# Side-chain changes in a minibinder against a DUF488 protein

The target was a DUF488 domain-containing protein from an unclassified Okubovirus.

Target sequence: MGKGKVMICSIHNRKSVEGADVHLFAVGKPKGTFYFEWWDHTPGLAPSRELVTFTKEYNRTKGKKEGWFERYTERLLDEWSKRKDFMKSMKKLRRNLDAGKNVAIACYCPKYKRDVCHLSILKELLEDMGYYVEEVED

Starting binder sequence: MPKPSLENFSKILKSDAEKILSKLYRIYRSVLSDSEDEFVMTEEERRRVEELMEAYREAFEELR

This is the structural model for those sequences.
């Protein structure tokens, strides 16, 4: 294939993907003063602040129960299906990959938490569109 | 073109499948088009979206 690949990692392991052509930091609002110069802040690929708040409150009061990820997935797909910034970011991502560029995508979550992270849903969408996605080890 | 894996969608209840399919359609109809006008798609793009949605429908039927 002449297409680029996607590399998903934690931002804390960003050195493992320095070789990528494009680096996307898929978070809504970075915490503190830590900005990463070679990473593009990409809130379009992140959950809304409202969904992040819901997730934190749910985990604090109810923990991860059976059915939680199904509910989270439904809410995330619902908001993404209505968000122009998500569509624009995905089109740009798709164009970079089709041009043969490798793209790293990161958030705060380590690999062992990705089964409850928006990047796992993004991976599913990208794989279903025909792109190769690898999860970089921590 | 690989088949959808549904790894992250596999726990969706049968009664919720139509809601998820509708949201995926809206996403893919936009994302798989090169046009900024969301109502403009080439025949190739339209076929690609339709094939993907049929694959999702088949995969959700297998979860019963």
């Amino acid at each position: 294939m002449g297409k680029g690949k996607v590399m998903i990692c934690s931002i804390h392991n960003r050195k493992s993907v320095e070789g990528a052509d494009v680096h996307l930091f898929a978070v809504g609002k970075p915490k503190g003063t830590f900005y990463f110069e070679w990473w593009d802040h990409t809130p379009g690929l992140a959950p809304s602040r409202e969904l992040v708040t819901f997730t934190k409150e749910y985990n604090r009061t109810k923990g991860k129960k059976e059915g939680w990820f199904e509910r989270y997935t439904e809410r995330l797909l619902d908001e993404w299906s209505k968000r122009k910034d998500f569509m624009k970011s995905m089109k740009k991502l798709r164009r970079n990959l089709d041009a043969g560029k490798n793209v790293a995508i990161a958030c705060y979550c380590p690999k062992y938490k990705r089964d409850v992270c928006h990047l796992s849903i993004l991976k599913e969408l990208l794989e279903d569109m025909g792109y190769y996605v690898e999860e970089v080890e921590d | 073109m690989p088949k959808p894996s549904l790894e992250n969608f596999s726990k969706i209840l049968k009664s919720d499948a139509e809601k998820i399919l509708s949201k995926l359609y809206r996403i893919y109809r936009s994302v798989l088009s090169d046009s900024e006008d969301e109502f403009v798609m080439t025949e190739e793009e339209r076929r690609r979206v339709e094939e993907l949605m049929e694959a999702y429908r088949e995969a959700f039927e297998e979860l019963r």

All structures and effects on binding described here came from computational prediction, not from laboratory measurement.

## Step 1: S15→R, K23→D and Y28→F

Together, S15→R, K23→D and Y28→F were predicted to strengthen binding. Binder F28 still lay against target L125 and M129, giving up the tyrosine's hydrogen bond to the L125 backbone. D23 kept contact with target L77 and reached S81, although it sat near the similarly charged D78. Binder K19 gained a salt bridge to that aspartate, perhaps because K23 no longer competed for it. Position 15 had no stable contact before or after. No single change could be credited, and all three were carried forward in the current lead.

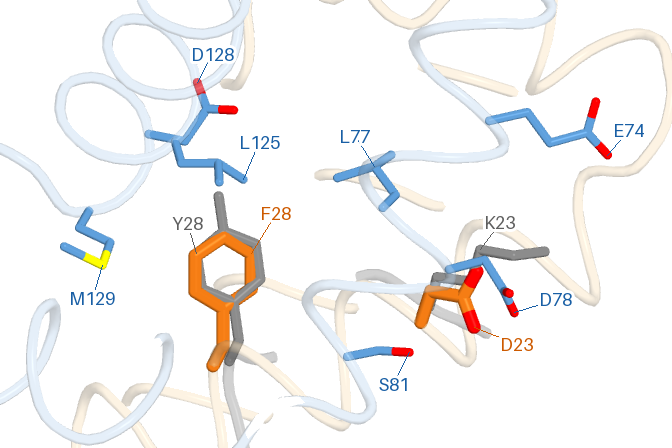
K23→D and Y28→F near target L77, D78, S81, L125 and M129, with old side chains gray, new ones orange and target residues blue. Dashes in these pictures mark polar contacts in a single prediction; only those that persist from model to model count as bonds in the text.

## Step 2: E7→K, K19→L and V31→I

With E7→K, K19→L and V31→I, predicted affinity decreased sharply, and the binder could not be placed reliably. Leucine could not preserve K19's salt bridge to target D78, one plausible cause. However, the variant also reversed a charge near target E124 and enlarged a side chain resting on M90 and M129.

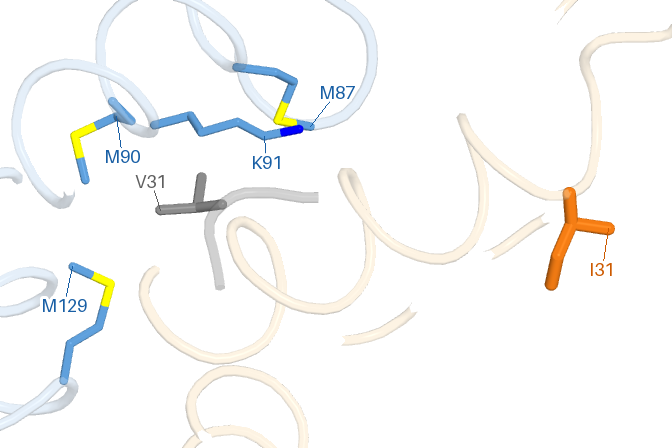
V31→I overlaid on the earlier pose, beside target M87, M90 and M129.

## Step 3: K11→M, R26→N and S30→G

The combination of K11→M, R26→N and S30→G greatly underperformed in silico, yielding no dependable bound structure. In the current lead, K11 formed a salt bridge with target E70, while R26 and S30 touched target S81 and M87, respectively. Methionine removed the pairing charge, and glycine may have loosened the binder's second helix.

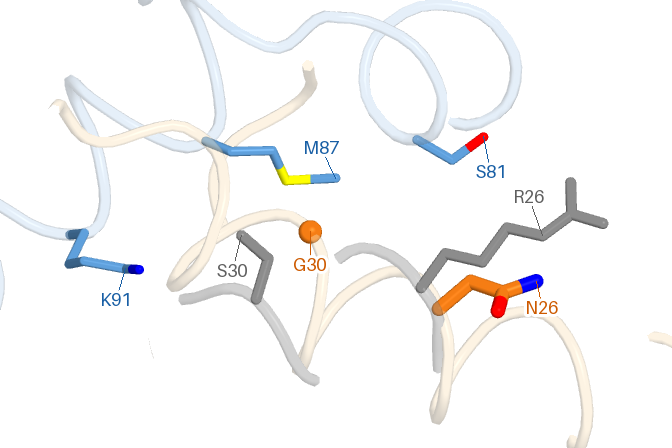
R26→N and S30→G on the earlier pose, near target S81 and M87.

## Step 4: L52→A

L52→A alone was expected to reduce affinity severely. Leucine had extended from the binder's third helix to rest on target D128. With no trustworthy complex to inspect, one inference was that alanine was too short to maintain this contact or to support the binder's fold.

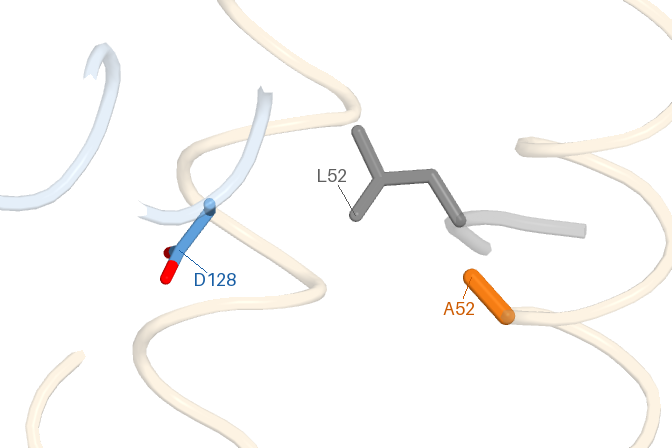
L52→A on the earlier pose, opposite target D128.

## Step 5: S33→N

The modelled interface deteriorated drastically with S33→N, leaving the binding mode uncertain. This binder loop residue had made a backbone hydrogen bond with target R94. Asparagine could in principle do the same, so the contact did not explain the loss; the loop may have needed serine's small size.

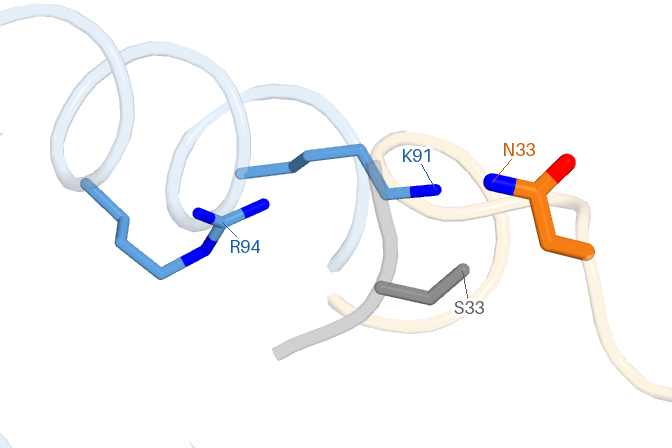
S33→N on the earlier pose, beside target K91 and R94.

## Step 6: D23→H

D23→H was predicted to weaken binding. Histidine removed the negative charge beside target D78 and formed a hydrogen bond to E74, but no longer touched S81. Binder K19 also lost its salt bridge to D78, and binder F9 and I12 lost contact with target L125 and E74, respectively. These costs apparently outweighed the local gain.

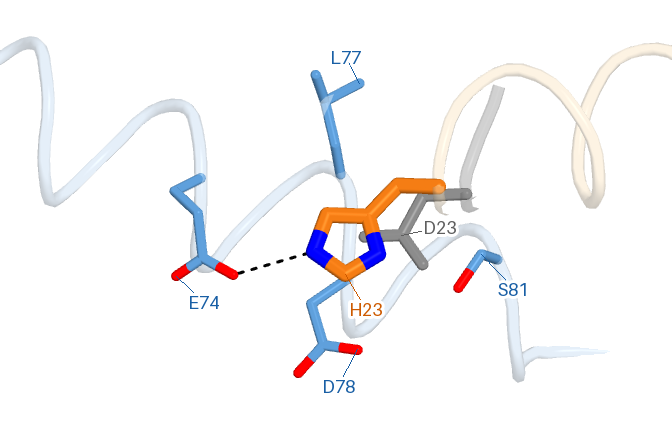
D23→H among target E74, L77, D78 and S81.

## Step 7: K19→E

Predicted affinity decreased steeply with K19→E, and no reliable complex emerged. The change replaced the positive partner of target D78 with another acid, probably turning attraction into repulsion. This fitted step 2, where the same lysine had been removed alongside other changes.

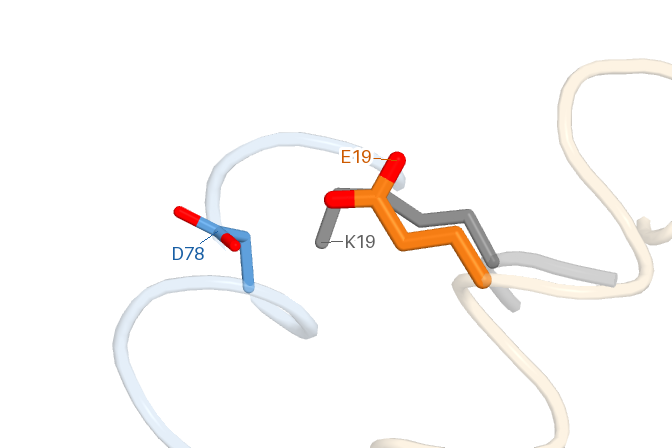
K19→E on the earlier pose, facing target D78.

## Step 8: V31→I

On its own, V31→I underperformed in silico. Isoleucine retained the contacts with target M90 and M129 and the backbone hydrogen bond with R94, and additionally reached F86. Elsewhere, binder I20 met target E74, while binder P4 left target D128. The extra carbon may have disturbed an already snug fit.

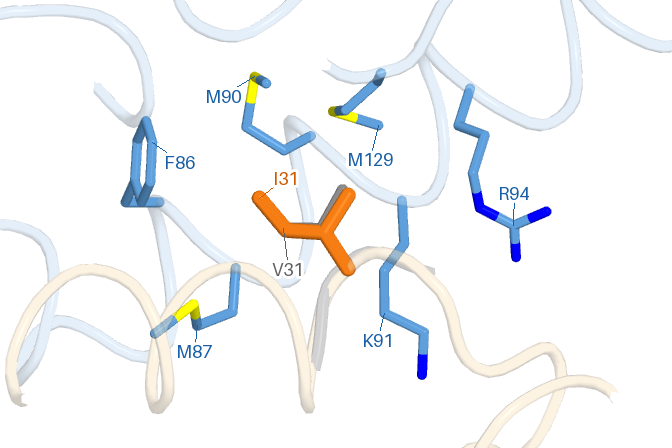
V31→I among target F86, M90, R94 and M129.

## Step 9: S5→I, D23→N and S33→M

S5→I, D23→N and S33→M were jointly expected to reduce affinity. Where serine had only grazed the target, I5 nestled against its L77, I121, E124 and L125, and binder N23 formed hydrogen bonds to target D78 and S81. Yet the binder shifted: its N8 lost hydrogen bonds to target S120 and E124, and M33 lacked the backbone bond with target R94. The new contacts seemingly failed to compensate.

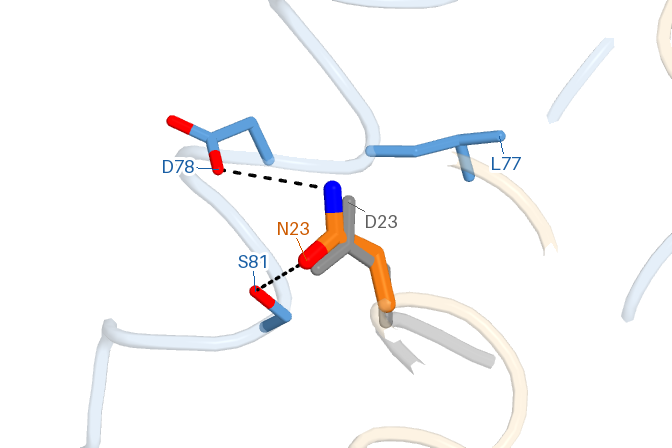
D23→N beside target L77, D78 and S81.

## Step 10: P4→V, E7→K and I20→V

After P4→V, E7→K and I20→V, the modelled interface deteriorated severely. P4 had rested on target D128, and the other two had made marginal contacts; none of the replacements engaged the target consistently. The binder moved, its L6 and N8 losing backbone hydrogen bonds with target E124, which suggested that the opening loop helped to position it.

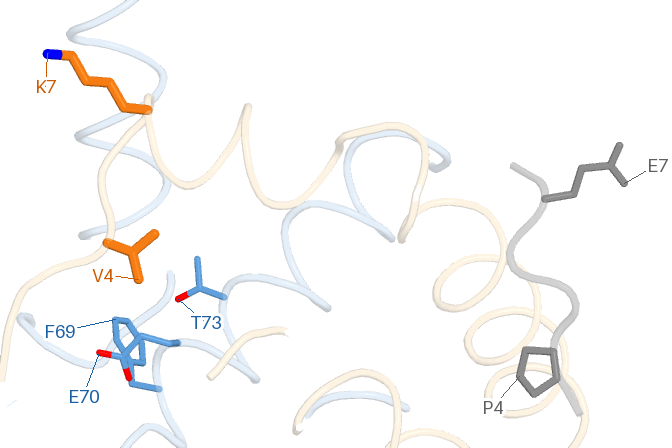
P4→V and E7→K near target F69, E70 and T73, with the old binder superimposed on the new pose.

## Step 11: F28→Q, S33→T and Y56→F

F28→Q, S33→T and Y56→F were predicted to weaken binding greatly, with no credible docked arrangement. Glutamine put a polar group where F28 had covered target L125 and M129, and F56 lacked the hydroxyl that had bonded to target D128. Threonine added branching to the loop near target R94. Any of these could have contributed.

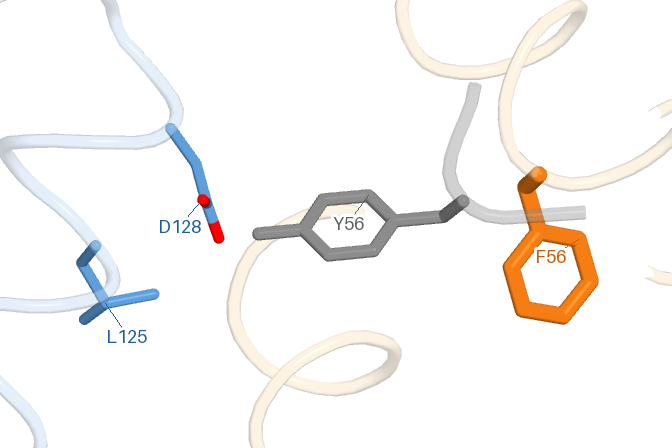
Y56→F on the earlier pose, near target L125 and D128.

## Step 12: I27→M, F28→E and L52→N

The variant with I27→M, F28→E and L52→N underperformed heavily in silico, and its placement was unresolved. I27 had fitted against target W80, S81, F86 and M87. Besides reshaping that contact, the changes made two hydrophobic binder positions polar. Burying glutamate against target L125 and M129 would probably have been costly.

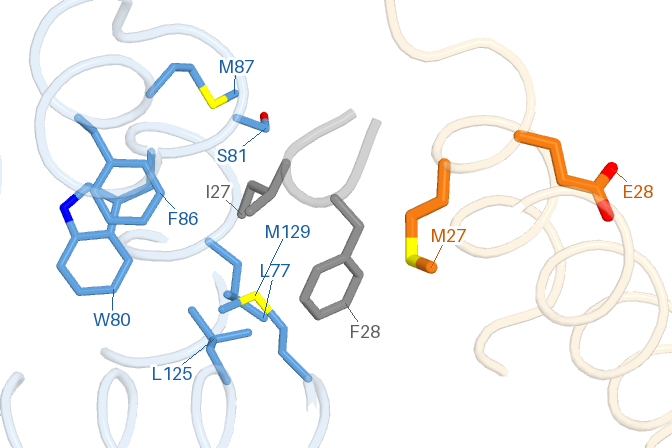
I27→M and F28→E on the earlier pose, by target W80, F86, L125 and M129.

## Step 13: I12→V

I12→V left predicted affinity essentially unchanged and was not retained. Valine touched target E70, T73 and E74 just as isoleucine had, suggesting that the extra carbon was dispensable. Binder I20 gained contact with target E74, and binder D23 a hydrogen bond to target S81, without evident benefit.

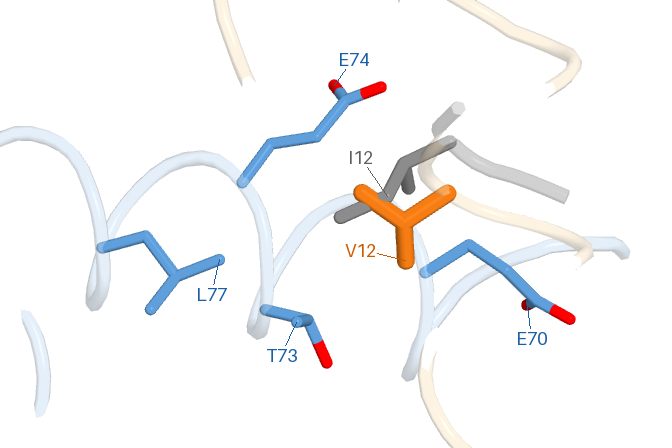
I12→V beside target E70, T73 and E74.

## Step 14: E7→R, F9→K and S33→Q

E7→R, F9→K and S33→Q were expected to reduce affinity drastically, and gave no reliable structure of the complex. The ring of binder F9 had spanned target T73, L77, I121, E124 and L125, a largely nonpolar patch ill suited to lysine. That was a likely cause, although replacing S33 alone had been enough for a large loss in step 5.

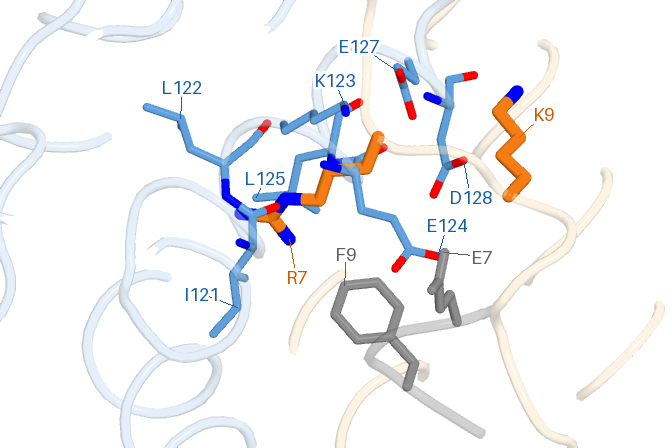
F9→K and E7→R on the earlier pose, near target I121, E124 and L125.

## Step 15: R26→E, F28→L and L32→T

With R26→E, F28→L and L32→T, predicted affinity decreased greatly and the binder's position became uncertain. F28 and L32 had both covered target M129, so smaller or more polar replacements may have left it exposed. The charge reversal beside target S81 could not be assessed separately.

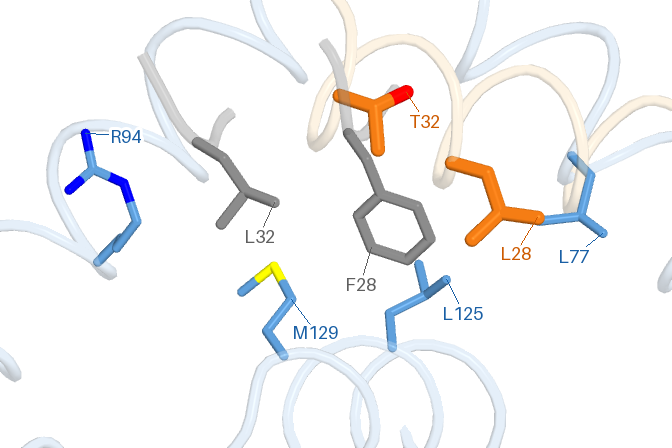
F28→L and L32→T on the earlier pose, by target L125 and M129.

## Step 16: P4→E, I12→V and R26→Q

P4→E, I12→V and R26→Q were predicted to weaken binding severely, leaving no dependable pose. Since I12→V alone had been neutral, suspicion fell on the other two. Glutamate might have been repelled by target D128, where proline had rested, while glutamine shortened and neutralized the side chain touching target S81.

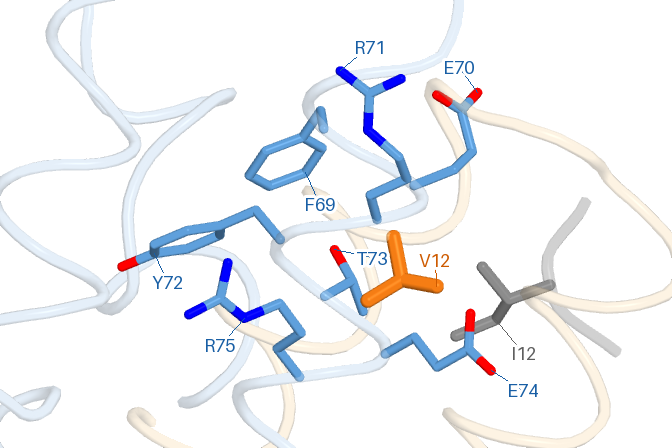
I12→V on the earlier pose, near target E70, T73 and E74.

## Step 17: I12→P

The modelled interface improved with I12→P, and this variant became the current lead. Proline kept contact with target T73 and E74 but not E70. Binder I20 and D23 gained the same contacts as in the neutral step 13, so those alone did not explain the result. Proline often disrupts helices, but here its rigidity may have favored the bound shape of the first helix.

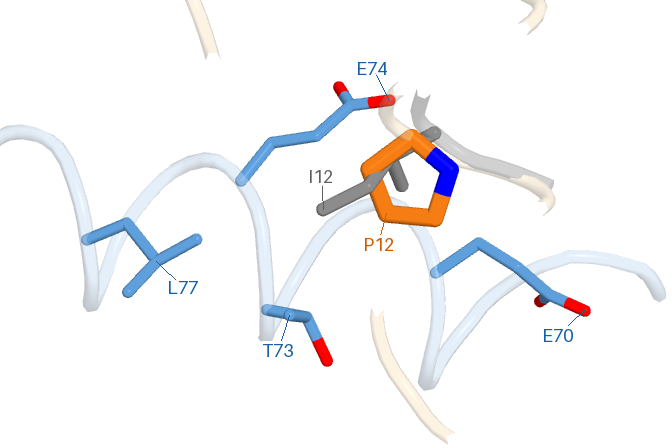
I12→P beside target E70, T73, E74 and L77.

## Step 18: I27→F

I27→F greatly underperformed the current lead in silico, with no convincing bound arrangement. Isoleucine had sat against target W80, S81 and F86. Despite these aromatic neighbors, a phenyl ring was probably too bulky for the space.

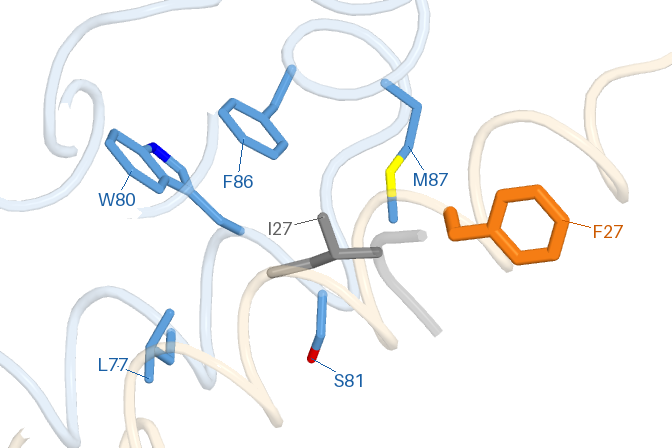
I27→F on the earlier pose, among target W80, S81 and F86.

## The resulting design

The best design came from step 17 and carried I12→P, S15→R, K23→D and Y28→F. It far outperformed the starting binder in silico, with a confidently predicted interface in which binder R15 now formed a salt bridge to target E74.

Final binder sequence: MPKPSLENFSKPLKRDAEKILSDLYRIFRSVLSDSEDEFVMTEEERRRVEELMEAYREAFEELR

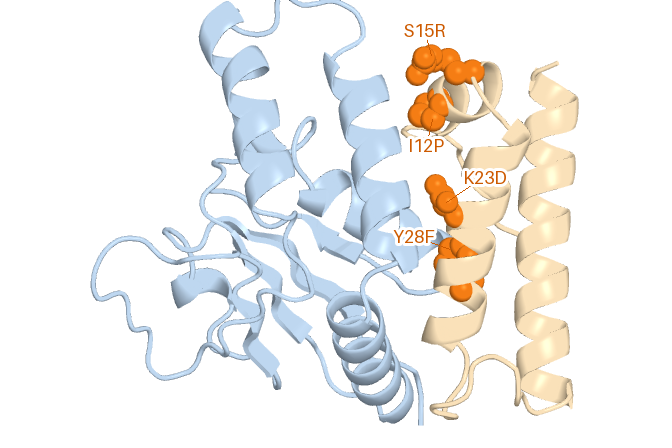
The whole final complex, with the target pale blue, the binder pale orange and side chains that differ from the start as orange spheres.

## What this target wants from a binder

The predictions favored closely fitted hydrophobic side chains: binder F9 on target L77, I121 and L125; binder I27 on target W80 and F86; and binder F28, V31 and L32 around target M129. Enlarging position 27 or 31 was unfavorable. Polar replacements at 9, 28 and 32 also fared poorly, though only tested with other changes.

Around this core, the models favored positive binder residues at 11, 15 and 19 opposite target E70, E74 and D78, with the clearest evidence for K19. They preferred proline at binder position 12, aspartate over histidine at 23, and serine at 33 beside target R94. The best model also kept the opening loop bonded to target E124, and binder P4, L52 and Y56 against target D128. The predictions argued against reversing the charge at 19, shortening L52, or adding contacts at the expense of established ones.